User: The target is an exosome protein from an unclassified Nitrosopumilus: MNVVLEIGTKNYLDDLLCIKKHLSHMETLVGCHASYTLSEPSSKFGWTFFKLEFKSNLQISISEKFSDTLLKYQLNDESQTFAKFMGDYFLSRGCNVKINPVN
The starting nanobody is: QVQLQESGGGVVGPGGSLRLACAFSGRTVSEFSVAWFRQTPGEERDFVAAILGTAGFLSYGDFVEGRFTITRDNAKNTVNLQMNFLKPEDTADYYCAAEDLEDDDPDARYWGQGTQVTVSS

Co-folded model of the target and the binder:
Amino acid sequence: MNVVLEIGTKNYLDDLLCIKKHLSHMETLVGCHASYTLSEPSSKFGWTFFKLEFKSNLQISISEKFSDTLLKYQLNDESQTFAKFMGDYFLSRGCNVKINPVN
Amino acid sequence: QVQLQESGGGVVGPGGSLRLACAFSGRTVSEFSVAWFRQTPGEERDFVAAILGTAGFLSYGDFVEGRFTITRDNAKNTVNLQMNFLKPEDTADYYCAAEDLEDDDPDARYWGQGTQVTVSS
């Protein structure tokens, strides 16, 4: 089952470029290629939303590479833990987005 | 069609609490991003709080300062606003609004009829 995260932003174009850039960097780091998809955006109450879907190979490779960091979150829910990590990763790279798991 | 009805408004002293509810009928609350606004006479509606997107992202107006909590209750088909540490400046008509997650029309917003909150000093 692929992991799906919903991303919320008030600066869609800038944040989309930021997300794409740093997903590309992440794929290079873990040895994956073309292993994610991004949905069309939708806007509600001044926020824009889109979904980021990770293929299993990418999600697993990220989780293995950053296993020590993921253990520090200790959220007991793997989807919430992964979403928290990806949110912190994007924030540390300047992508000011909100991220939550859909599934 | 969807209809929204607010409840829970009233009169409270400074520092008090109120819990507002926005009840959905016709459709389920999970189909929508939902927000609370407030309005004083002669002014535009101010954004208070929202629960957004499929995943339920939360957003709060700056004046909330951690005092209000928005929640969604799928079982009761409501969105609730818990309002704590109320101040006289929180006195307003409070409205809930909903925008369909599957409809990209920016003008397709549904409104409730409002509930009055009065914080008397």
């Amino acid at each position: 089952m692929n992991v799906v995260l919903e991303i919320g932003t008030k600066n869609y174009l800038d944040d989309l470029l930021c997300i794409k850039k740093h997903l590309s960097h992440m794929e290079t780091l873990v040895g994956c290629h073309a292993s994610y998809t991004l949905s069309e955006p939708s806007s509600k109450f001044g926020w824009t939303f889109f979904k980021l879907e990770f293929k299993s190979n990418l999600q697993i490779s990220i989780s293995e590479k950053f296993s020590d960091t993921l253990l520090k979150y200790q959220l007991n829910d793997e989807s919430q833990t992964f979403a928290k990590f990806m949110g912190d990763y994007f924030l540390s790279r300047g992508c000011n987005v909100k991220i939550n798991p859909v599934n | 069609q969807v209809q929204l009805q607010e409840s829970g408004g009233g009169v409270v002293g400074p520092g008090g609490s109120l819990r507002l509810a926005c009840a959905f009928s016709g459709r389920t609350v999970s189909e929508f991003s939902v927000a609370w606004f407030r309005q004083t006479p002669g002014e535009e509606r101010d954004f208070v709080a929202a629960i957004l997107g499929t995943a339920g992202f939360l957003s709060y107006g700056d004046f909330v300062e951690g005092r209000f909590t928005i929640t969604r209750d799928n079982a009761k088909n409501t969105v609730n606003l818990q309002m704590n540490f109320l101040k006289p400046e929180d006195t307003a008509d409070y409205y809930c609004a909903a925008e369909d997650l599957e409809d990209d029309d920016p003008d397709a917003r549904y409104w409730g009829q409002g509930t009055q909150v009065t914080v008397s000093s």
How does it sit?

Expert: Structures and binding outcomes here are all computed, not measured. Numbering is sequential along each chain, without an antibody scheme.

The binder's Ser33, Ala35, Phe37, Leu52, Ala97, Glu99 and Arg109 surround the target's Phe45. In CDR2, Phe57 lies across the target's strands at Glu6 to Gly8, Phe49 and Lys98 to Asn100, while the backbone of Thr54 and Ala55 hydrogen-bonds to the target's Glu6. CDR3 hydrogen-bonds to the target's Ser42, Lys44 and Phe45.

User: Each trial alters the best design so far. What's the verdict on phenylalanine in place of Ala35, isoleucine in place of Leu52 and tryptophan in place of Phe57?

Expert: Unfavorable: much weaker predicted binding, with no reliable pose. All three originals touch the target's aromatic rings, so added bulk or altered branching may crowd the fit.

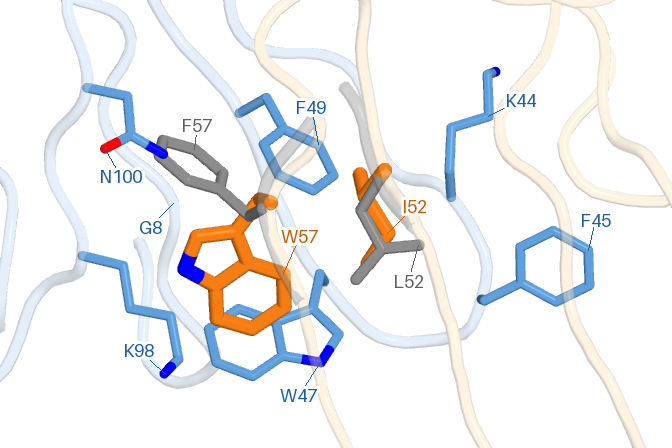
Trp57 and Ile52 overlaid on the earlier pose near the target's Phe45, Trp47 and Phe49, with old side chains gray, new ones orange and target residues blue. Dashes in these pictures mark polar contacts in a single prediction; the text follows the consensus of the predictions, so the two can differ.

User: Does binding improve with arginine in place of Glu99 and glutamate in place of Asp100?

Expert: No, predicted binding declines sharply, and placement becomes uncertain. Both originals contact the target's Lys44, which a positive arginine might repel.

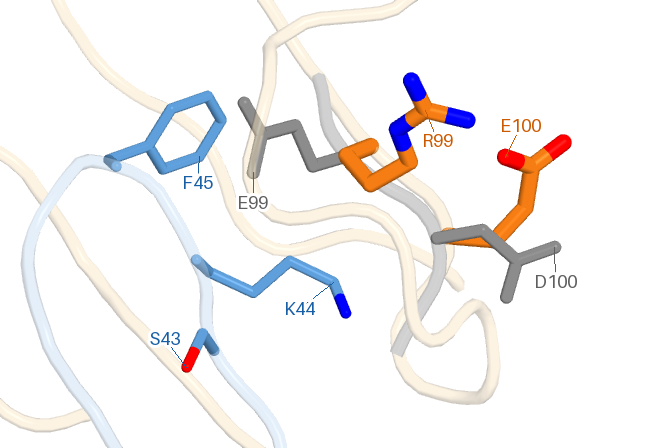
Arg99 and Glu100 by the target's Lys44 and Phe45.

User: Rate histidine in place of Thr54 with phenylalanine in place of Ser59.

Expert: Beneficial, the predictions say, and both carry forward. His54 keeps the backbone bond to the target's Glu6, adds another hydrogen bond to it and meets its Lys51. Phe59 reaches beyond the target's Trp47 to Lys98. Either gain may outweigh Phe57 leaving the target's Gly8.

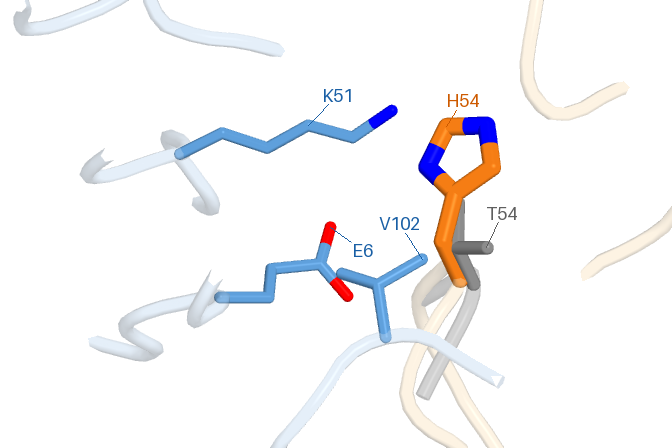
His54 by the target's Glu6 and Lys51.

User: What's the verdict on alanine in place of Val29, tyrosine in place of Phe32 and asparagine in place of Asp104?

Expert: Favorable: stronger predicted binding, so all three stay. Contacts don't explain it: Asp104 by now only grazes the target's Ser42 and Lys44, and none of the new residues touches the target steadily.

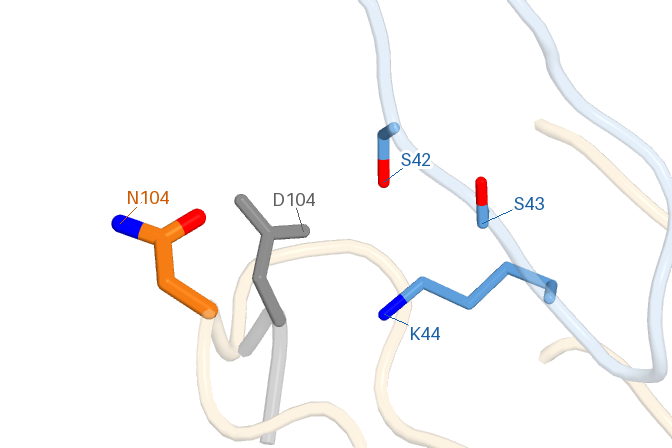
Asn104 near the target's Ser42 and Lys44.

User: Is binding better with alanine in place of His54, serine in place of Phe59 and glutamine in place of Glu99?

Expert: No, predicted binding falls steeply. Ala54 touches the target's Val102 but gives up Lys51 and the extra Glu6 bond, and Ser59 loses the target's Lys98. Gln99 keeps its contacts, though not the charge.

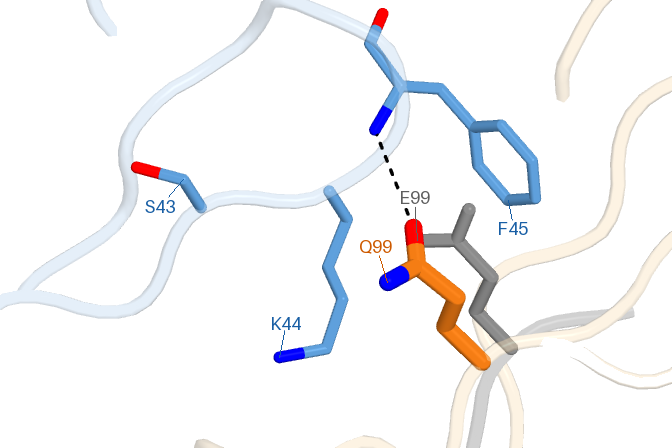
Gln99 by the target's Lys44 and Phe45.

User: Rate tyrosine in place of Phe59, with phenylalanine in place of both Ala97 and Glu99.

Expert: Very harmful in the model, which finds no dependable pose. Two new rings may overfill the space around the target's Phe45, so Tyr59 cannot be judged separately.

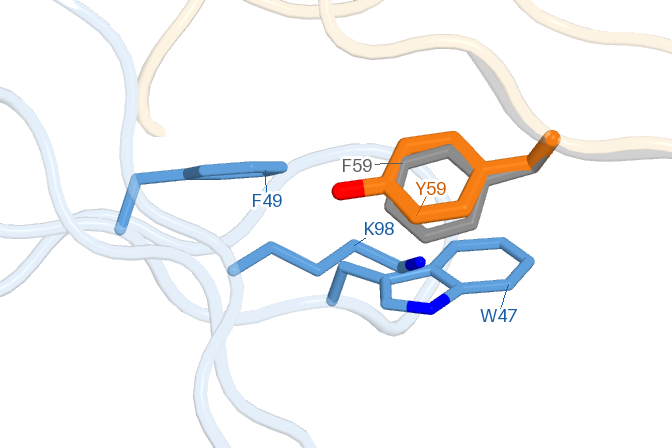
Tyr59 overlaid on the earlier pose near the target's Trp47, Phe49 and Lys98.

User: What's the verdict on tyrosine in place of Ser33 and tryptophan in place of Phe57?

Expert: Unfavorable: far weaker predicted binding, without a settled pose. Ser33 fits against the target's Lys44 and Phe45, and Phe57 against its strands; either site may lack spare room.

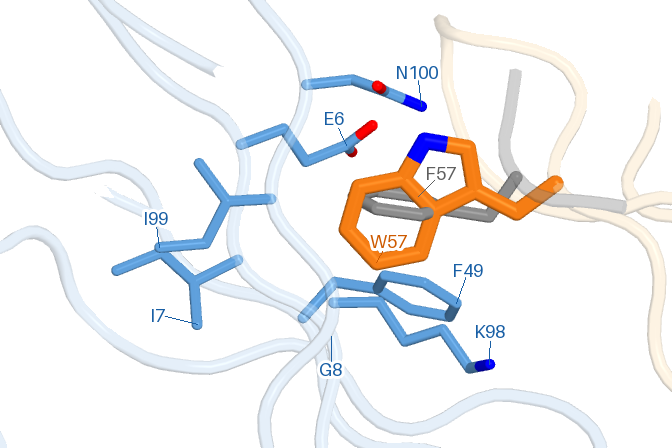
Trp57 by the target's Glu6, Phe49 and Asn100.

User: Does binding improve with glutamine in place of Leu52, isoleucine in place of Phe59 and serine in place of Asp100?

Expert: No, it is predicted to decline greatly. Polar Gln52 hydrogen-bonds to the target's Glu6 but abandons its Phe45 and Trp47, while the binder's His54 loses its contacts. Ile59 and Ser100 preserve their predecessors' contacts, which casts suspicion on Gln52.

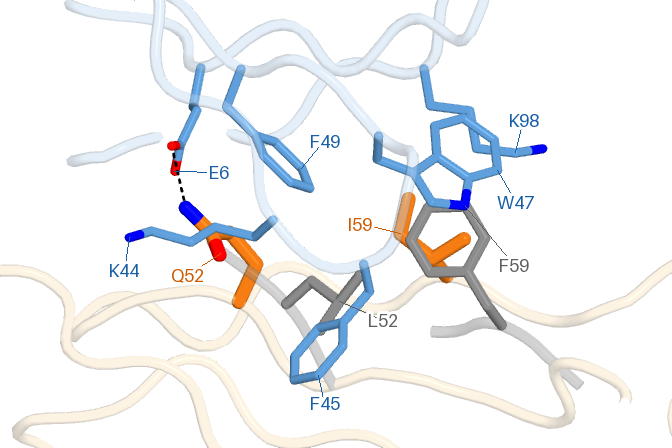
Gln52 and Ile59 by the target's Glu6, Trp47 and Phe49.

User: Rate leucine in place of Phe57 with glutamate in place of Asp100.

Expert: Harmful, by prediction. The smaller Leu57 misses the target's Ile7, and His54 loses its extra bond to the target's Glu6. Glu100 keeps its backbone bond, so a flat ring may simply cover the strands better.

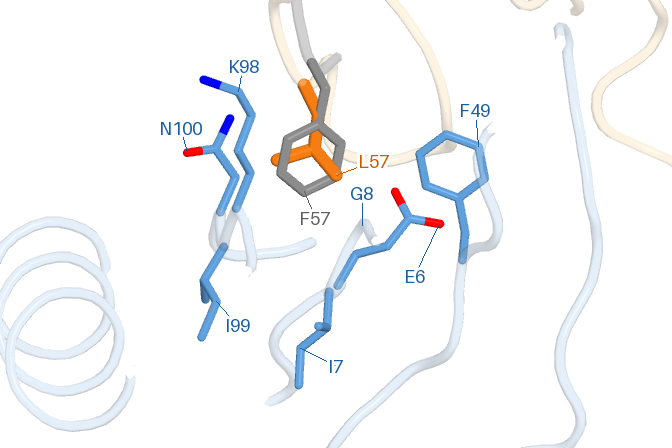
Leu57 by the target's Ile7, Phe49 and Lys98.

User: What's the verdict on asparagine in place of Gly56?

Expert: Favorable: stronger predicted binding, and it carries forward. Both residues merely brush the target's Asn100, leaving the gain unexplained by their contacts; asparagine may steady CDR2.

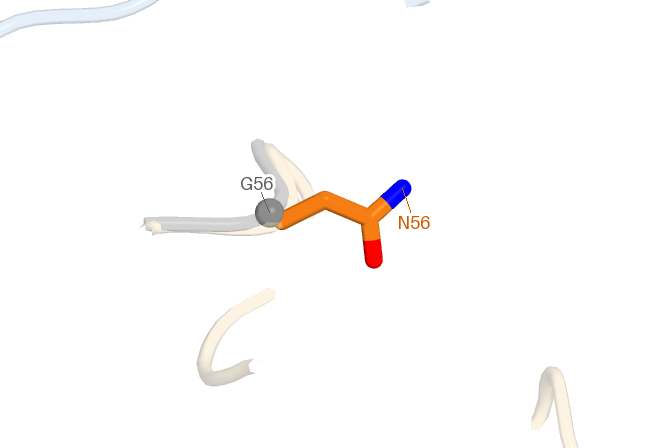
Asn56, with no target residue close enough to draw.

User: Is binding better with arginine in place of Gly53?

Expert: No, predicted binding is far worse, with no trustworthy pose. Glycine skims the target's Glu6 and Phe49, perhaps leaving no room for a long side chain.

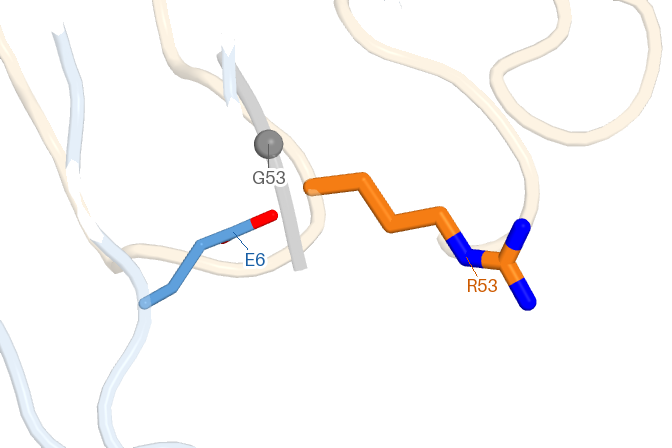
Arg53 overlaid on the earlier pose near the target's Glu6.

User: Rate phenylalanine in place of Leu52.

Expert: Very harmful in the prediction, which yields no firm pose. Leucine nestles among the target's Phe45, Trp47 and Phe49, where a rigid ring probably fits poorly despite being hydrophobic.

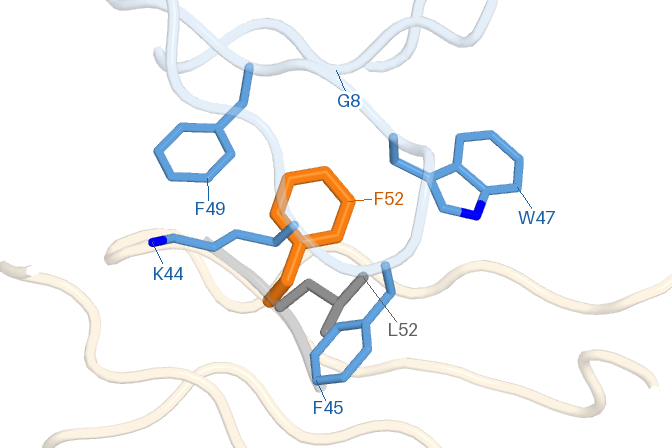
Phe52 by the target's Phe45, Trp47 and Phe49.

User: What's the verdict on tyrosine in place of Asn56 and leucine in place of Phe59?

Expert: Unfavorable: much weaker predicted binding. Tyr56 still only grazes the target's Asn100. Leu59 misses the target's Phe49, which Phe59 now reaches, and a bond that Asn104 has formed to the target's Ser42 disappears. Either substitution could be responsible.

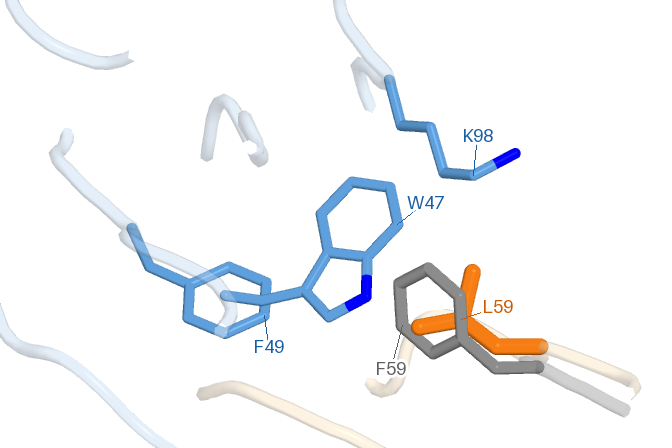
Leu59 by the target's Trp47, Phe49 and Lys98.

User: Does binding improve with glutamate in place of Ala97 and threonine in place of Glu99?

Expert: No, predicted binding drops heavily. Both positions, and Arg109, lose their hold on the target's Phe45, including Glu99's bond to its backbone. A charge probably suits that ring poorly at 97, and a new salt bridge from Asp103 to the target's Lys44 doesn't compensate.

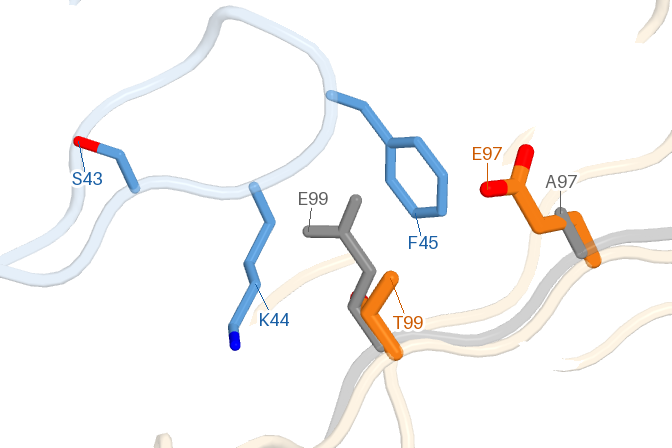
Thr99 and Glu97 by the target's Lys44 and Phe45.

User: Rate asparagine in place of Gly53 with glutamate in place of Asp100.

Expert: Very harmful, as modelled. Glu100 keeps its bond to the target's Lys44, but His54 and Ala55 lose their backbone bonds to the target's Glu6. A side chain at 53 may displace the loop.

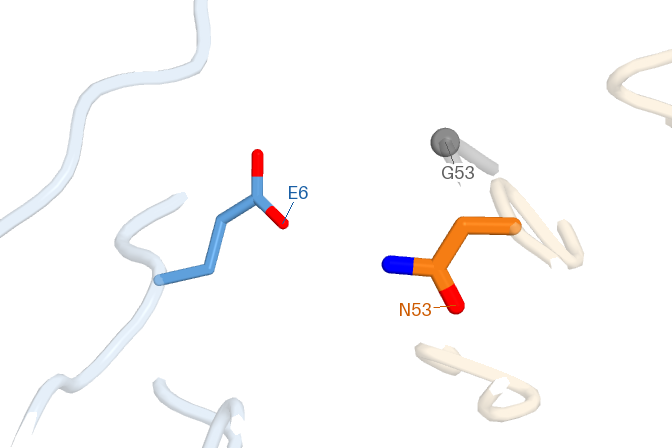
Asn53 near the target's Glu6, with the old binder overlaid on the new pose.

User: What's the verdict on tyrosine in place of Phe57, isoleucine in place of Ala98 and glutamine in place of Glu99?

Expert: Unfavorable: far weaker predicted binding, and no clear pose. Tyrosine adds a hydroxyl at a closely packed site, isoleucine adds bulk near the target's Phe45, and glutamine removes a charge beside its Lys44. Any could matter.

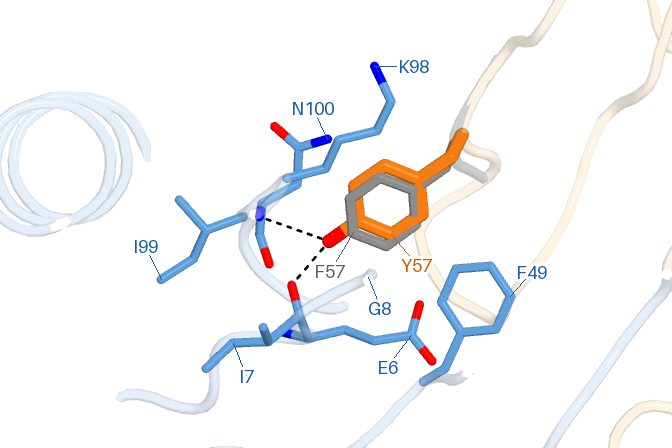
Tyr57 by the target's Glu6, Phe49 and Lys98.

User: Is binding better with methionine in place of Phe59?

Expert: No, predicted binding is on a par, and Phe59 stays. Methionine loses the target's Phe49 but keeps Trp47 and Lys98, suggesting that a ring is optional here.

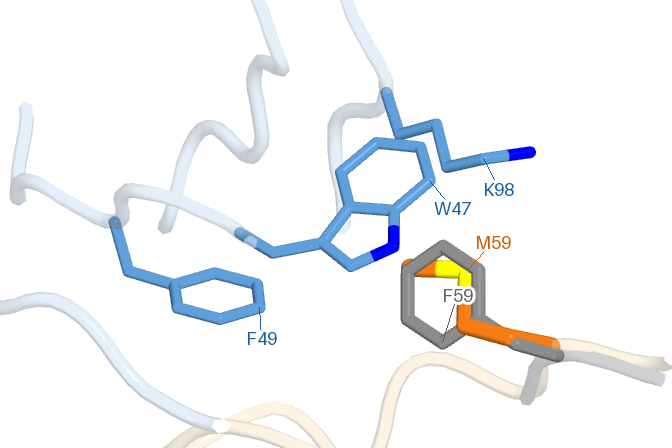
Met59 by the target's Trp47, Phe49 and Lys98.

User: Rate serine in place of Ala35 with phenylalanine in place of Leu52.

Expert: Very harmful by prediction, with placement uncertain. Serine puts a hydroxyl beside the target's Phe45, but Phe52 alone already does comparable damage.

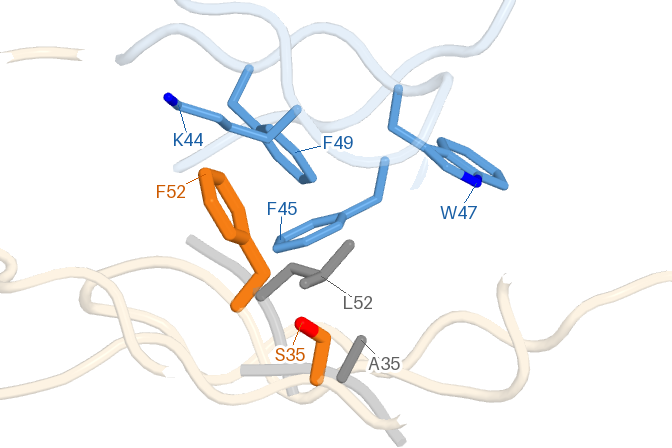
Phe52 and Ser35 by the target's Phe45 and Trp47.

User: Which design is best overall, and what does this target want?

Expert: The best carries Ala29, Tyr32, His54, Asn56, Phe59 and Asn104. It has a confidently modelled interface and far better predicted binding than the start: QVQLQESGGGVVGPGGSLRLACAFSGRTASEYSVAWFRQTPGEERDFVAAILGHANFLFYGDFVEGRFTITRDNAKNTVNLQMNFLKPEDTADYYCAAEDLEDNDPDARYWGQGTQVTVSS

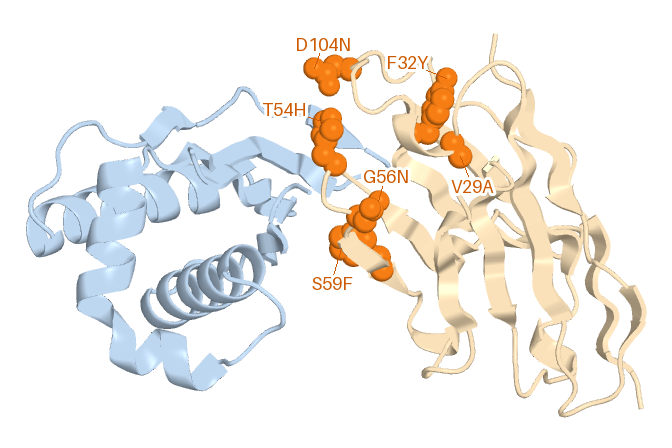
The final complex, target pale blue and binder pale orange, with changed side chains as orange spheres.

The predictions favor enclosing the target's Phe45 with small binder residues at 33, 35 and 97, alongside Phe37, Leu52, Glu99 and Arg109, while CDR3's backbone bonds to the target's Lys44. Over the target's strands, they favor Phe57, a long hydrophobic side chain such as phenylalanine or methionine at 59, and His54 and Ala55 bonding to the target's Glu6, supported by Gly53 and Asn56.

They argue most directly against phenylalanine at 52 and arginine at 53. Replacing Phe57 or Glu99, or enlarging the small residues around the target's Phe45, also looks best avoided, though that evidence comes only from combined substitutions.